# Minibinder variants against a DUF559 domain-containing protein

The target is a DUF559 domain-containing protein from Microbacterium.

Target sequence: MPAELGPSFSVADALAAGVTPSRLRALDLARPFHGVRQRKVIEAHDASPEAALLRLIAQYACRMTQHEFFSHAAAAVLWGLPLPIASLRAGSLDVSVFAPRRAPAAAGVSGHSVTPGLAHVVTHPVRGVRVSTPASTVALLAGRVPHAYDLVALADAAVREPLHRRDPPALTSLESLTSALDAGRRVGRDRLRAALPRVSTRTRSRAETWLRLTVIDAGLPQPEVNYDVIEGGRWLGQVDLAYPELRIAIEYEGEHHLTDPLQWAEDIARATPAPPAPRITPTANTGIPASIPR

Starting binder: SRLLRVRVKWGVRESEWTEKQREIHKELEEEQEKNPVIVDEDNPEEGHRLFRNLLFQLIMLAKHPGLTLEELEKLTEELKRRNA

This is the structural model for those sequences.
């Protein structure tokens, strides 16, 4: 097996390099897609659903035609846009063409035929593959994400502005998302129209989007997003959400992986005694309550 | 796809706090250490509902410091019902 083929290669490239059909049937080769071979690794394991999709993208790219582009969930992963885990575990790779071409029909592929004008395509700046633009990707997913908050989270991530010197620039703009909304009729257009006024350029995660929308939709006051706390001219820090006039700041802390069962068990045990909101003992003075009963 | 801990902080200008305010802050920090609100990033709804209720109580007390615990609990249960 020629070393220049690499770990993933097309059957056509292998045959052109002199590999026999018999060698291409060997048990050390997986067949992730028609016309593609992958060298098996004895203990291969993807670190995340996103990593699994990126592996499939690299494998399918060995056989992609000039008319195909990655879209929907595959494009979201390529751009680092957040999706719920159920959307990532669908088990097939989203590949699109423009109508009137027929949707790709390969095993392991979720094929789409997209009306011209409803998406724009670029070469991905890192991966070199054809992919729907960030704004087109949000719009294509508008009718497919399971919750309206997921659509706001996609849009928030796509327009997120750099907050620190080394943050990357925004992938797209609210103007580009609005142009995608106005491009024509599509599944989920009303959801996209409803989502755009709720977008913030300052939100840094899907969890922050969901918390913000949960708070607002419960009828609580609208919080400031990613607020810089300044007292007496001194910058004290940046918090995820704030009610500055009430001196309430809200922060997400740390992250626990689902594959760490000892930490998960400890977190569950600590949360169990007070699963509803704790009671708060009022104070006689000017502040937040003196204590939370147990 | 991870577990996140969400916290509330009260006030940011510690140098001007009275002794009672320092006690309140300490008690809130201790309560959140003992009973943290944990959000499953993949299934955030339950954790966000729990945090919403805590946040509502803090907002109501900040706006209406004369509320009794009984009144606050009743308002919190009404919030839960409306958002069920």
């Amino acid at each position: 097996m020629p070393a220049e083929l690499g770990p993933s290669f097309s059957v056509a490239d292998a045959l052109a390099a002199g590999v026999t059909p018999s060698r291409l049937r060997a048990l050390d080769l997986a067949r992730p897609f028609h016309g593609v071979r992958q060298r098996k690794v004895i203990e291969a394991h993807d670190a995340s659903p996103e990593a699994a999709l990126l592996r499939l993208i690299a494998q399918y790219a060995c056989r992609m035609t000039q008319h195909e582009f990655f879209s929907h969930a595959a494009a979201a992963v390529l751009w680092g846009l957040p999706l719920p885990i159920a959307s990532l575990r669908a088990g097939s790779l989203d590949v699109s063409v423009f109508a009137p071409r027929r949707a790709p029909a390969a095993a392991g592929v979720s094929g789409h035929s997209v009306t011209p004008g409803l998406a724009h395509v670029v070469t991905h700046p890192v991966r070199g593959v054809r992919v729907s633009t960030p704004a087109s990707t949000v719009a294509l997913l508008a009718g497919r994400v399971p919750h309206a908050y997921d659509l706001v989270a996609l849009a928030d991530a796509a327009v997120r502005e750099p907050l620190h010197r080394r943050d990357p620039p925004a992938l797209t703009s609210l103007e580009s998302l609005t142009s995608a909304l106005d491009a024509g009729r599509r599944v989920g257009r009303d959801r996209l129209r409803a989502a755009l006024p709720r977008v913030s350029t300052r939100t840094r995660s899907r969890a922050e989007t969901w918390l913000r929308l949960t708070v607002i939709d419960a009828g609580l006051p609208q919080p400031e997003v990613n607020y810089d706390v300044i007292e007496g001219g001194r910058w004290l820090g940046q918090v995820d959400l704030a009610y500055p006039e009430l001196r309430i700041a809200i922060e997400y802390e740390g992250e626990h992986h689902l594959t760490d069962p000892l930490q998960w068990a400890e977190d569950i045990a600590r949360a169990t005694p007070a699963p509803p909101a704790p009671r708060i003992t009022p104070t006689a003075n000017t502040g937040i309550p003196a204590s939370i009963p147990r | 796809s991870r577990l996140l801990r969400v916290r509330v902080k009260w006030g940011v200008r510690e140098s001007e706090w009275t002794e009672k305010q320092r006690e309140i802050h300490k008690e809130l920090e201790e309560e959140q250490e003992k009973n943290p609100v944990i959000v499953d990033e993949d299934n955030p709804e339950e954790g966000h509902r729990l945090f919403r209720n805590l946040l509502f109580q803090l907002i109501m007390l900040a706006k209406h410091p004369g509320l009794t615990l009984e009144e606050l609990e009743k308002l919190t249960e009404e919030l839960k019902r409306r958002n069920a």

Every structure and binding outcome here is computed rather than measured.

## G11->M/I38->K/L72->V

Q: Is G11->M/I38->K/L72->V predicted to help binding, hurt it, or be neutral?

A: It hurts. Binder M11 keeps its backbone hydrogen bond to target R247 and adds packing nearby, but the pose shifts and binder L55 loses target L220. Neither K38 nor V72 steadily touches the target, and no single mutation can be blamed. The start remains the running best.

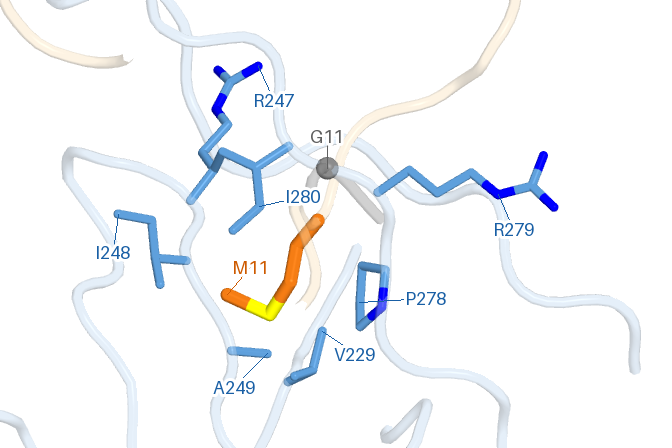
G11->M near target V229, R247, I248 and A249, with the old side chain gray, the new one orange and target residues blue. Each close-up shows one of several predicted models, with close polar atoms joined by dashes; a bond that most other predictions lack is treated as absent in the text.

## H48->Y/F51->W/N53->I

Q: Would H48->Y/F51->W/N53->I be expected to bind less well than the running best?

A: Yes, far less well. In the binder's second helix, Y48 loses histidine's hydrogen bond to target Y252, W51 reaches target T214 and V215, and I53 meets target P293. Binder R7 loses its salt bridge to target E253. The larger rings may crowd the target helix and displace the binder.

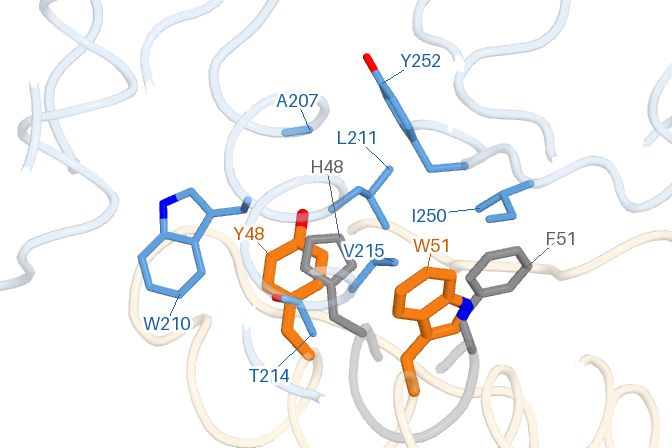
H48->Y and F51->W among target W210, L211, T214, V215 and Y252.

## R5->K

Q: How would you describe the predicted impact of R5->K on binding?

A: Negligible, most likely. This position in the binder's first strand hydrogen-bonds to target E253 through the backbone, which either side chain allows. Lysine adds packing against E253 without evident benefit, so R5 stays.

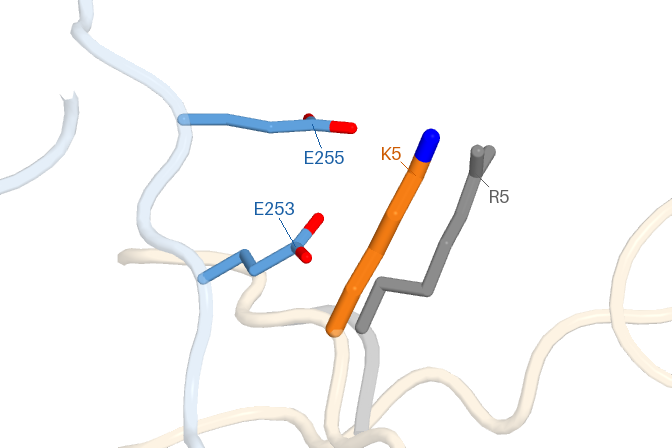
R5->K beside target E253 and E255.

## S1->W/L50->Y/I59->F

Q: Which bin fits S1->W/L50->Y/I59->F: stronger binder, weaker binder, or no change?

A: A much weaker binder, by prediction. Binder I59 originally rests against target Y243 and L246, while S1 and L50 have no lasting contacts. Phenylalanine might fit poorly there, but the variant cannot be placed reliably on the target, leaving the cause open.

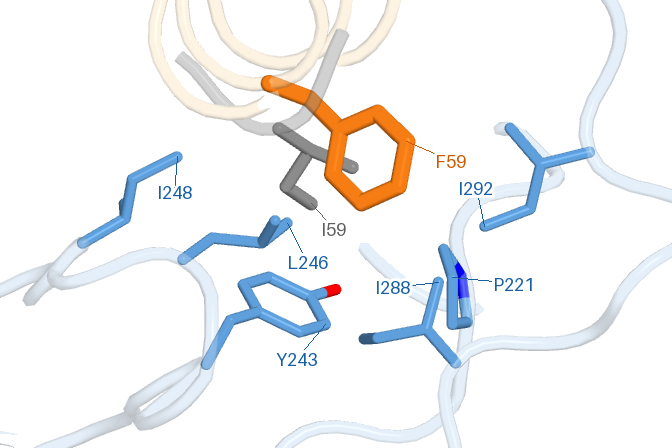
I59->F near target P221, Y243, L246 and I248.

## L72->Y

Q: Would L72->Y likely compromise the binder's hold on the target?

A: Yes, the modelled hold suffers badly. Neither residue at this third-helix position steadily touches the target, yet the binder's first strand slips: R5 and R7 lose their backbone bonds to target E253 and E251, and binder L3 pairs with E253 instead. Replacing this leucine may disturb the binder's own packing.

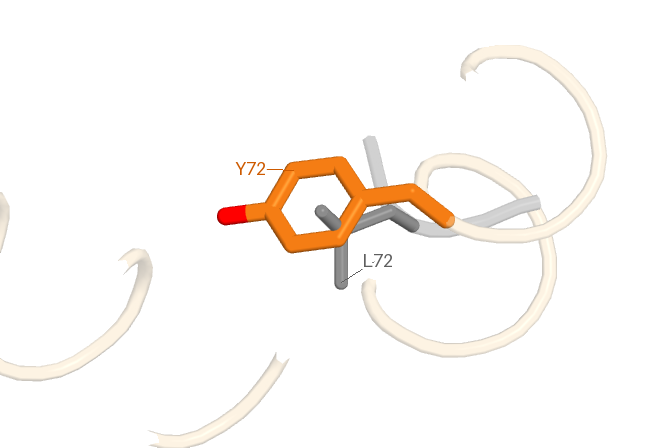
L72->Y, with no target residue close enough to draw.

## V39->A/L50->F/L58->I

Q: How does V39->A/L50->F/L58->I rate: helpful, harmful, or neutral?

A: Harmful to predicted binding. The shorter binder A39 only grazes target Y252, where valine packs. Binder position 58 trades target I280 for I248, and F50 finds no steady partner. Lost packing could contribute, though the three effects cannot be separated.

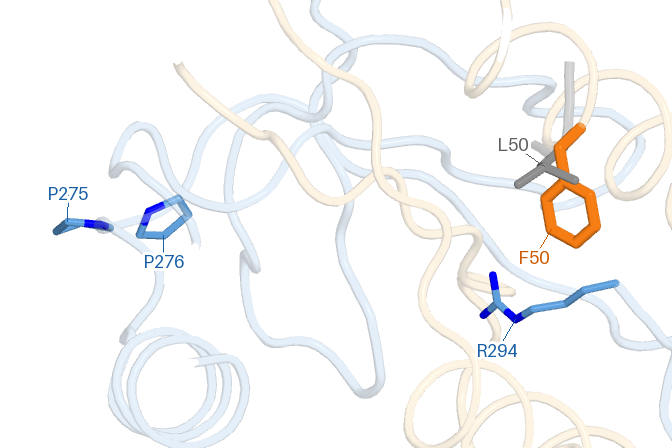
L50->F with target P275, P276 and R294.

## R2->T

Q: Would the R2->T variant bind less well than the running best?

A: No, it is predicted to bind about as well. Near the binder's N-terminus, threonine gives up most of arginine's contact with target E255. Gains and losses elsewhere may balance: binder E45 gains a hydrogen bond to target H147, while binder R13 loses its salt bridge to target E231. R2 stays.

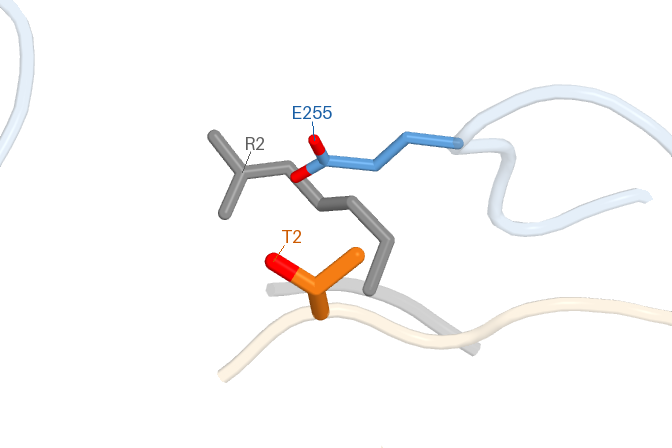
R2->T beside target E255.

## L3->R/Q57->I/L69->F

Q: What impact on binding would you expect from L3->R/Q57->I/L69->F?

A: Strongly negative, most likely. Binder L3 forms a backbone bond with target H256 and lies against L258 and W264. Arginine keeps none of this, perhaps because its charge suits that hydrophobic patch poorly. Binder I57 and F69 make no steady target contact but could matter through the fold.

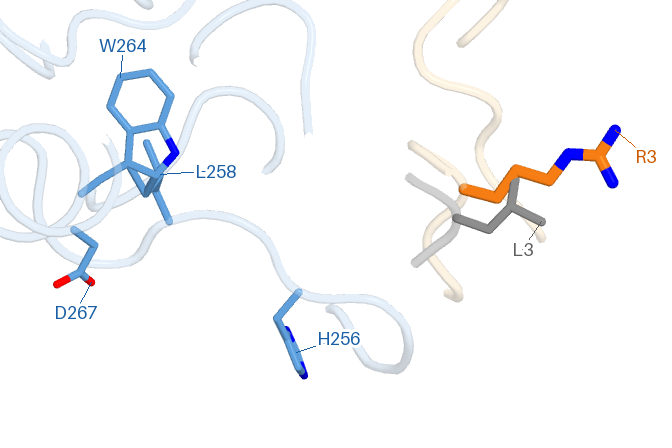
L3->R near target H256, L258 and W264.

## T68->M

Q: Does T68->M belong under stronger binder, weaker binder, or no change?

A: Weaker binder, by a wide predicted margin. This binder loop residue has no steady target contact before or after. The pose shifts and binder R13 loses its salt bridge, but that also happens harmlessly with R2->T. The contacts do not explain this result.

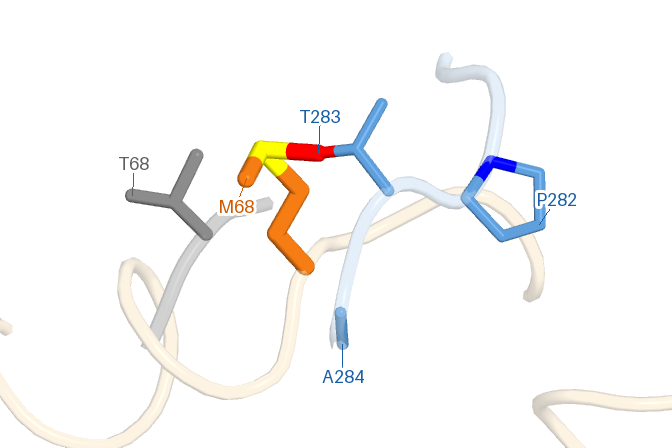
T68->M with target P282, T283 and A284.

## R5->E/W10->F/I38->L

Q: Is R5->E/W10->F/I38->L likely to loosen the binder's hold?

A: Yes, the predicted hold weakens. Binder E5 retains the backbone bond to target E253 but brings negative charge near that glutamate, which may be unfavorable. Binder F10 settles against target I248, and L38 loses a faint contact with target W264, so charge is only one possible cause.

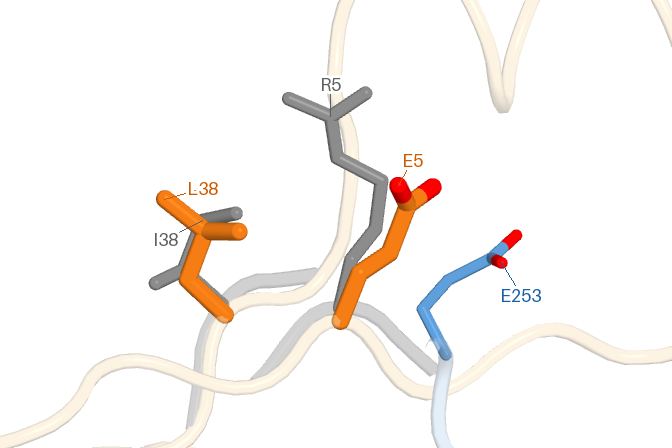
R5->E and I38->L, shown with target E253.

## W10->Q/V12->M/L50->F

Q: Does W10->Q/V12->M/L50->F help, hurt, or make no difference?

A: It hurts computed binding. Binder Q10 loses tryptophan's light contact with target L246 and R247, and binder M12 leaves target E231. A new salt bridge from binder E16 to target R247 apparently cannot compensate. Binder F50 again lacks a steady partner.

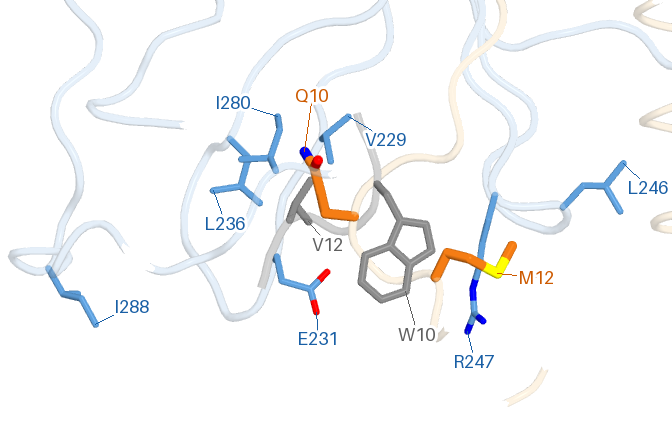
W10->Q and V12->M near target E231, L246 and R247.

## R7->F/Q57->Y/L58->Q

Q: Would R7->F/Q57->Y/L58->Q bind less well than the running best?

A: Yes, far less well in the prediction, with no dependable bound structure. Phenylalanine cannot reproduce binder R7's salt bridge to target E253, and polar glutamine replaces the binder leucine that meets target I280. Either could contribute, as could Y57.

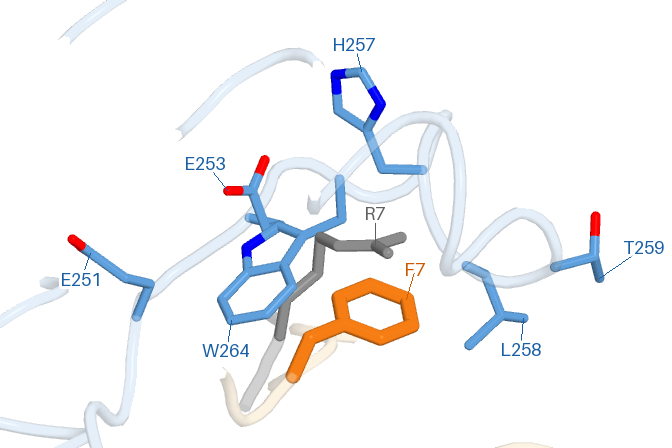
R7->F near target E251, E253 and W264.

## R13->P/F51->A/L55->V

Q: How would you describe the effect of R13->P/F51->A/L55->V on predicted binding?

A: Strongly positive, most likely. Binder A51 keeps target L211 but releases I250, while V55 keeps target V215, Y243 and I250. Binder P13 gives up target E231. In the shifted pose, binder V8 reaches target I250, H48 bonds to the backbone of target A207, and R2 forms a salt bridge with target E50.

Smaller side chains may let the second helix seat better, consistent with the poor showing of the variant containing W51. No mutation is tested alone, however. All three carry forward into the new running best.

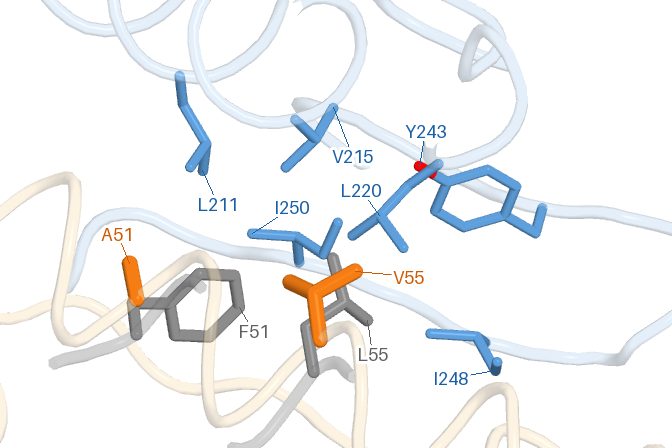
L55->V and F51->A among target L211, V215, Y243 and I250.

## L58->Y

Q: Where would you sort L58->Y: stronger binder, weaker binder, or no change?

A: A stronger predicted binder. In the running best, binder L58 lies against target I248, and tyrosine keeps that partner. Its broad ring may cover the hydrophobic side chain more fully, though no new contact accounts for the gain. Y58 joins the running best.

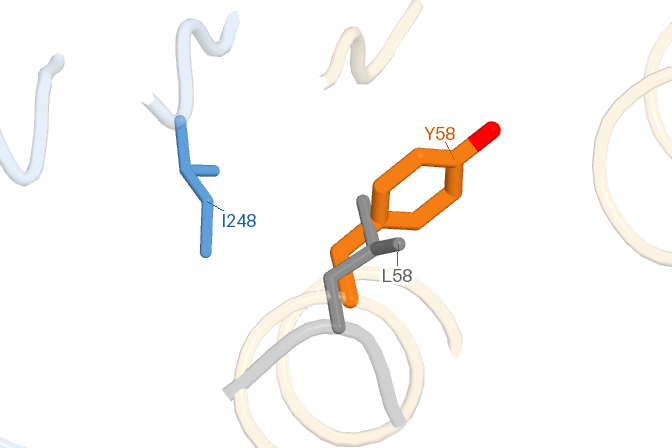
L58->Y beside target I248.

## R5->K/K9->Y/H48->V

Q: Would R5->K/K9->Y/H48->V likely compromise the binder's hold?

A: Unlikely; the modelled hold stays about the same. Binder K5 adds a salt bridge to target E253, and Y9 leans on target A249 and E251. Binder V48 loses the hydrogen bonds to target A207 and Y252 but still meets W210, L211 and T214. Gains may offset losses, and the running best is unchanged.

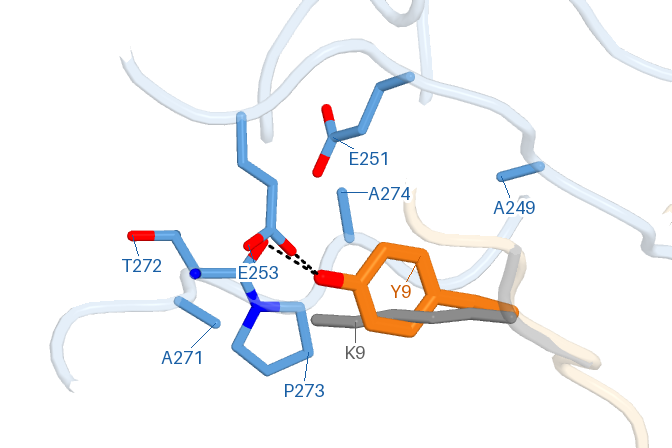
K9->Y near target A249, E251 and E253.

## P44->Q/A62->Y/N83->F

Q: How would you rate P44->Q/A62->Y/N83->F: helps, hurts, or neutral?

A: Neutral for predicted binding. Binder Q44 adds target R206 to its W210 contact, Y62 bonds to the backbone of target E245, and F83 stays on target A218. Meanwhile, binder I59 loses target I248. The added contacts bring no net gain, and these mutations are not kept.

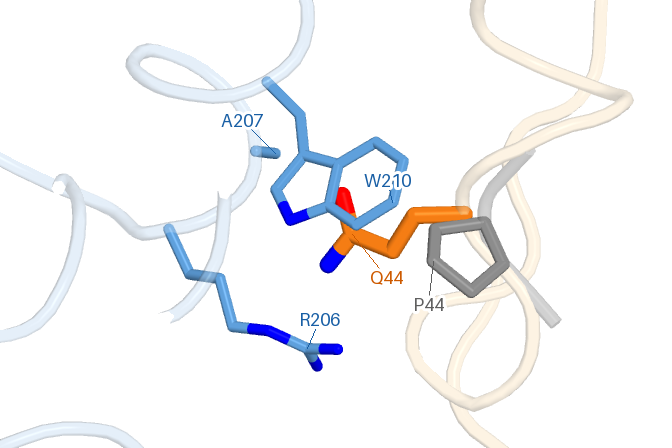
P44->Q beside target R206, A207 and W210.

## L3->K/L4->K/V12->L

Q: Should we expect L3->K/L4->K/V12->L to bind less well than the running best?

A: No, about as well. Binder L3 has no steady target contact in the current pose, so K3, which skims target E255, probably has little to lose. Binder K4 still rests on target Y252, plausibly through its hydrocarbon stem, while L12 only brushes target R247. None is carried forward.

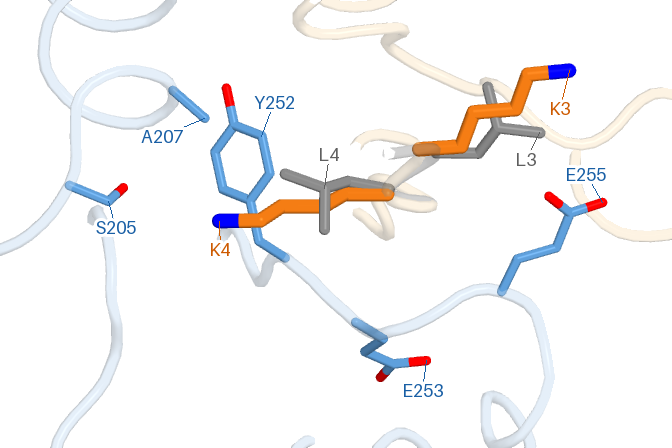
L4->K and L3->K near target Y252, E253 and E255.

## The best design and what this target wants

The best design carries R13->P/F51->A/L55->V/L58->Y. It is predicted to bind far better than the start, with a confidently modelled interface.

Final binder: SRLLRVRVKWGVPESEWTEKQREIHKELEEEQEKNPVIVDEDNPEEGHRLARNLVFQYIMLAKHPGLTLEELEKLTEELKRRNA

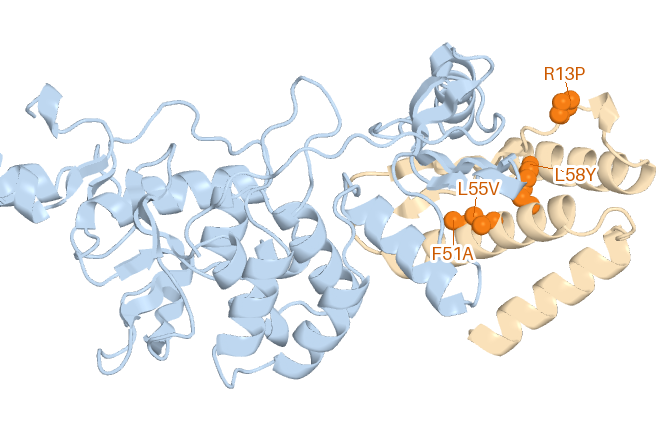
The final complex, with the target pale blue, the binder pale orange and side chains that differ from the start as orange spheres.

The predictions favor a binder that pairs a strand with the target and lays a helix alongside. Binder positions 5, 7, 9 and 11 make backbone bonds to target E253, E251, A249 and R247, while hydrophobic V6 and V8 meet target Y252 and I250. Either arginine or lysine suits position 5.

On the binder's helix, the favored combination is small A51 against target L211, compact V55 against target V215, Y243 and I250, and aromatic Y58 against target I248. Hydrophobic binder F56 and I59 extend that face. Binder H48 supplies packing and hydrogen bonds, though valine is tolerated alongside other mutations.

The predictions argue against larger rings at binder positions 48, 51 and 59, aromatics at 50, glutamate at 5 and glutamine at 58, although each warning comes from combined mutations. They also favor leaving binder T68 and L72 alone: a single mutation at either sharply weakens predicted binding, even though neither steadily touches the target.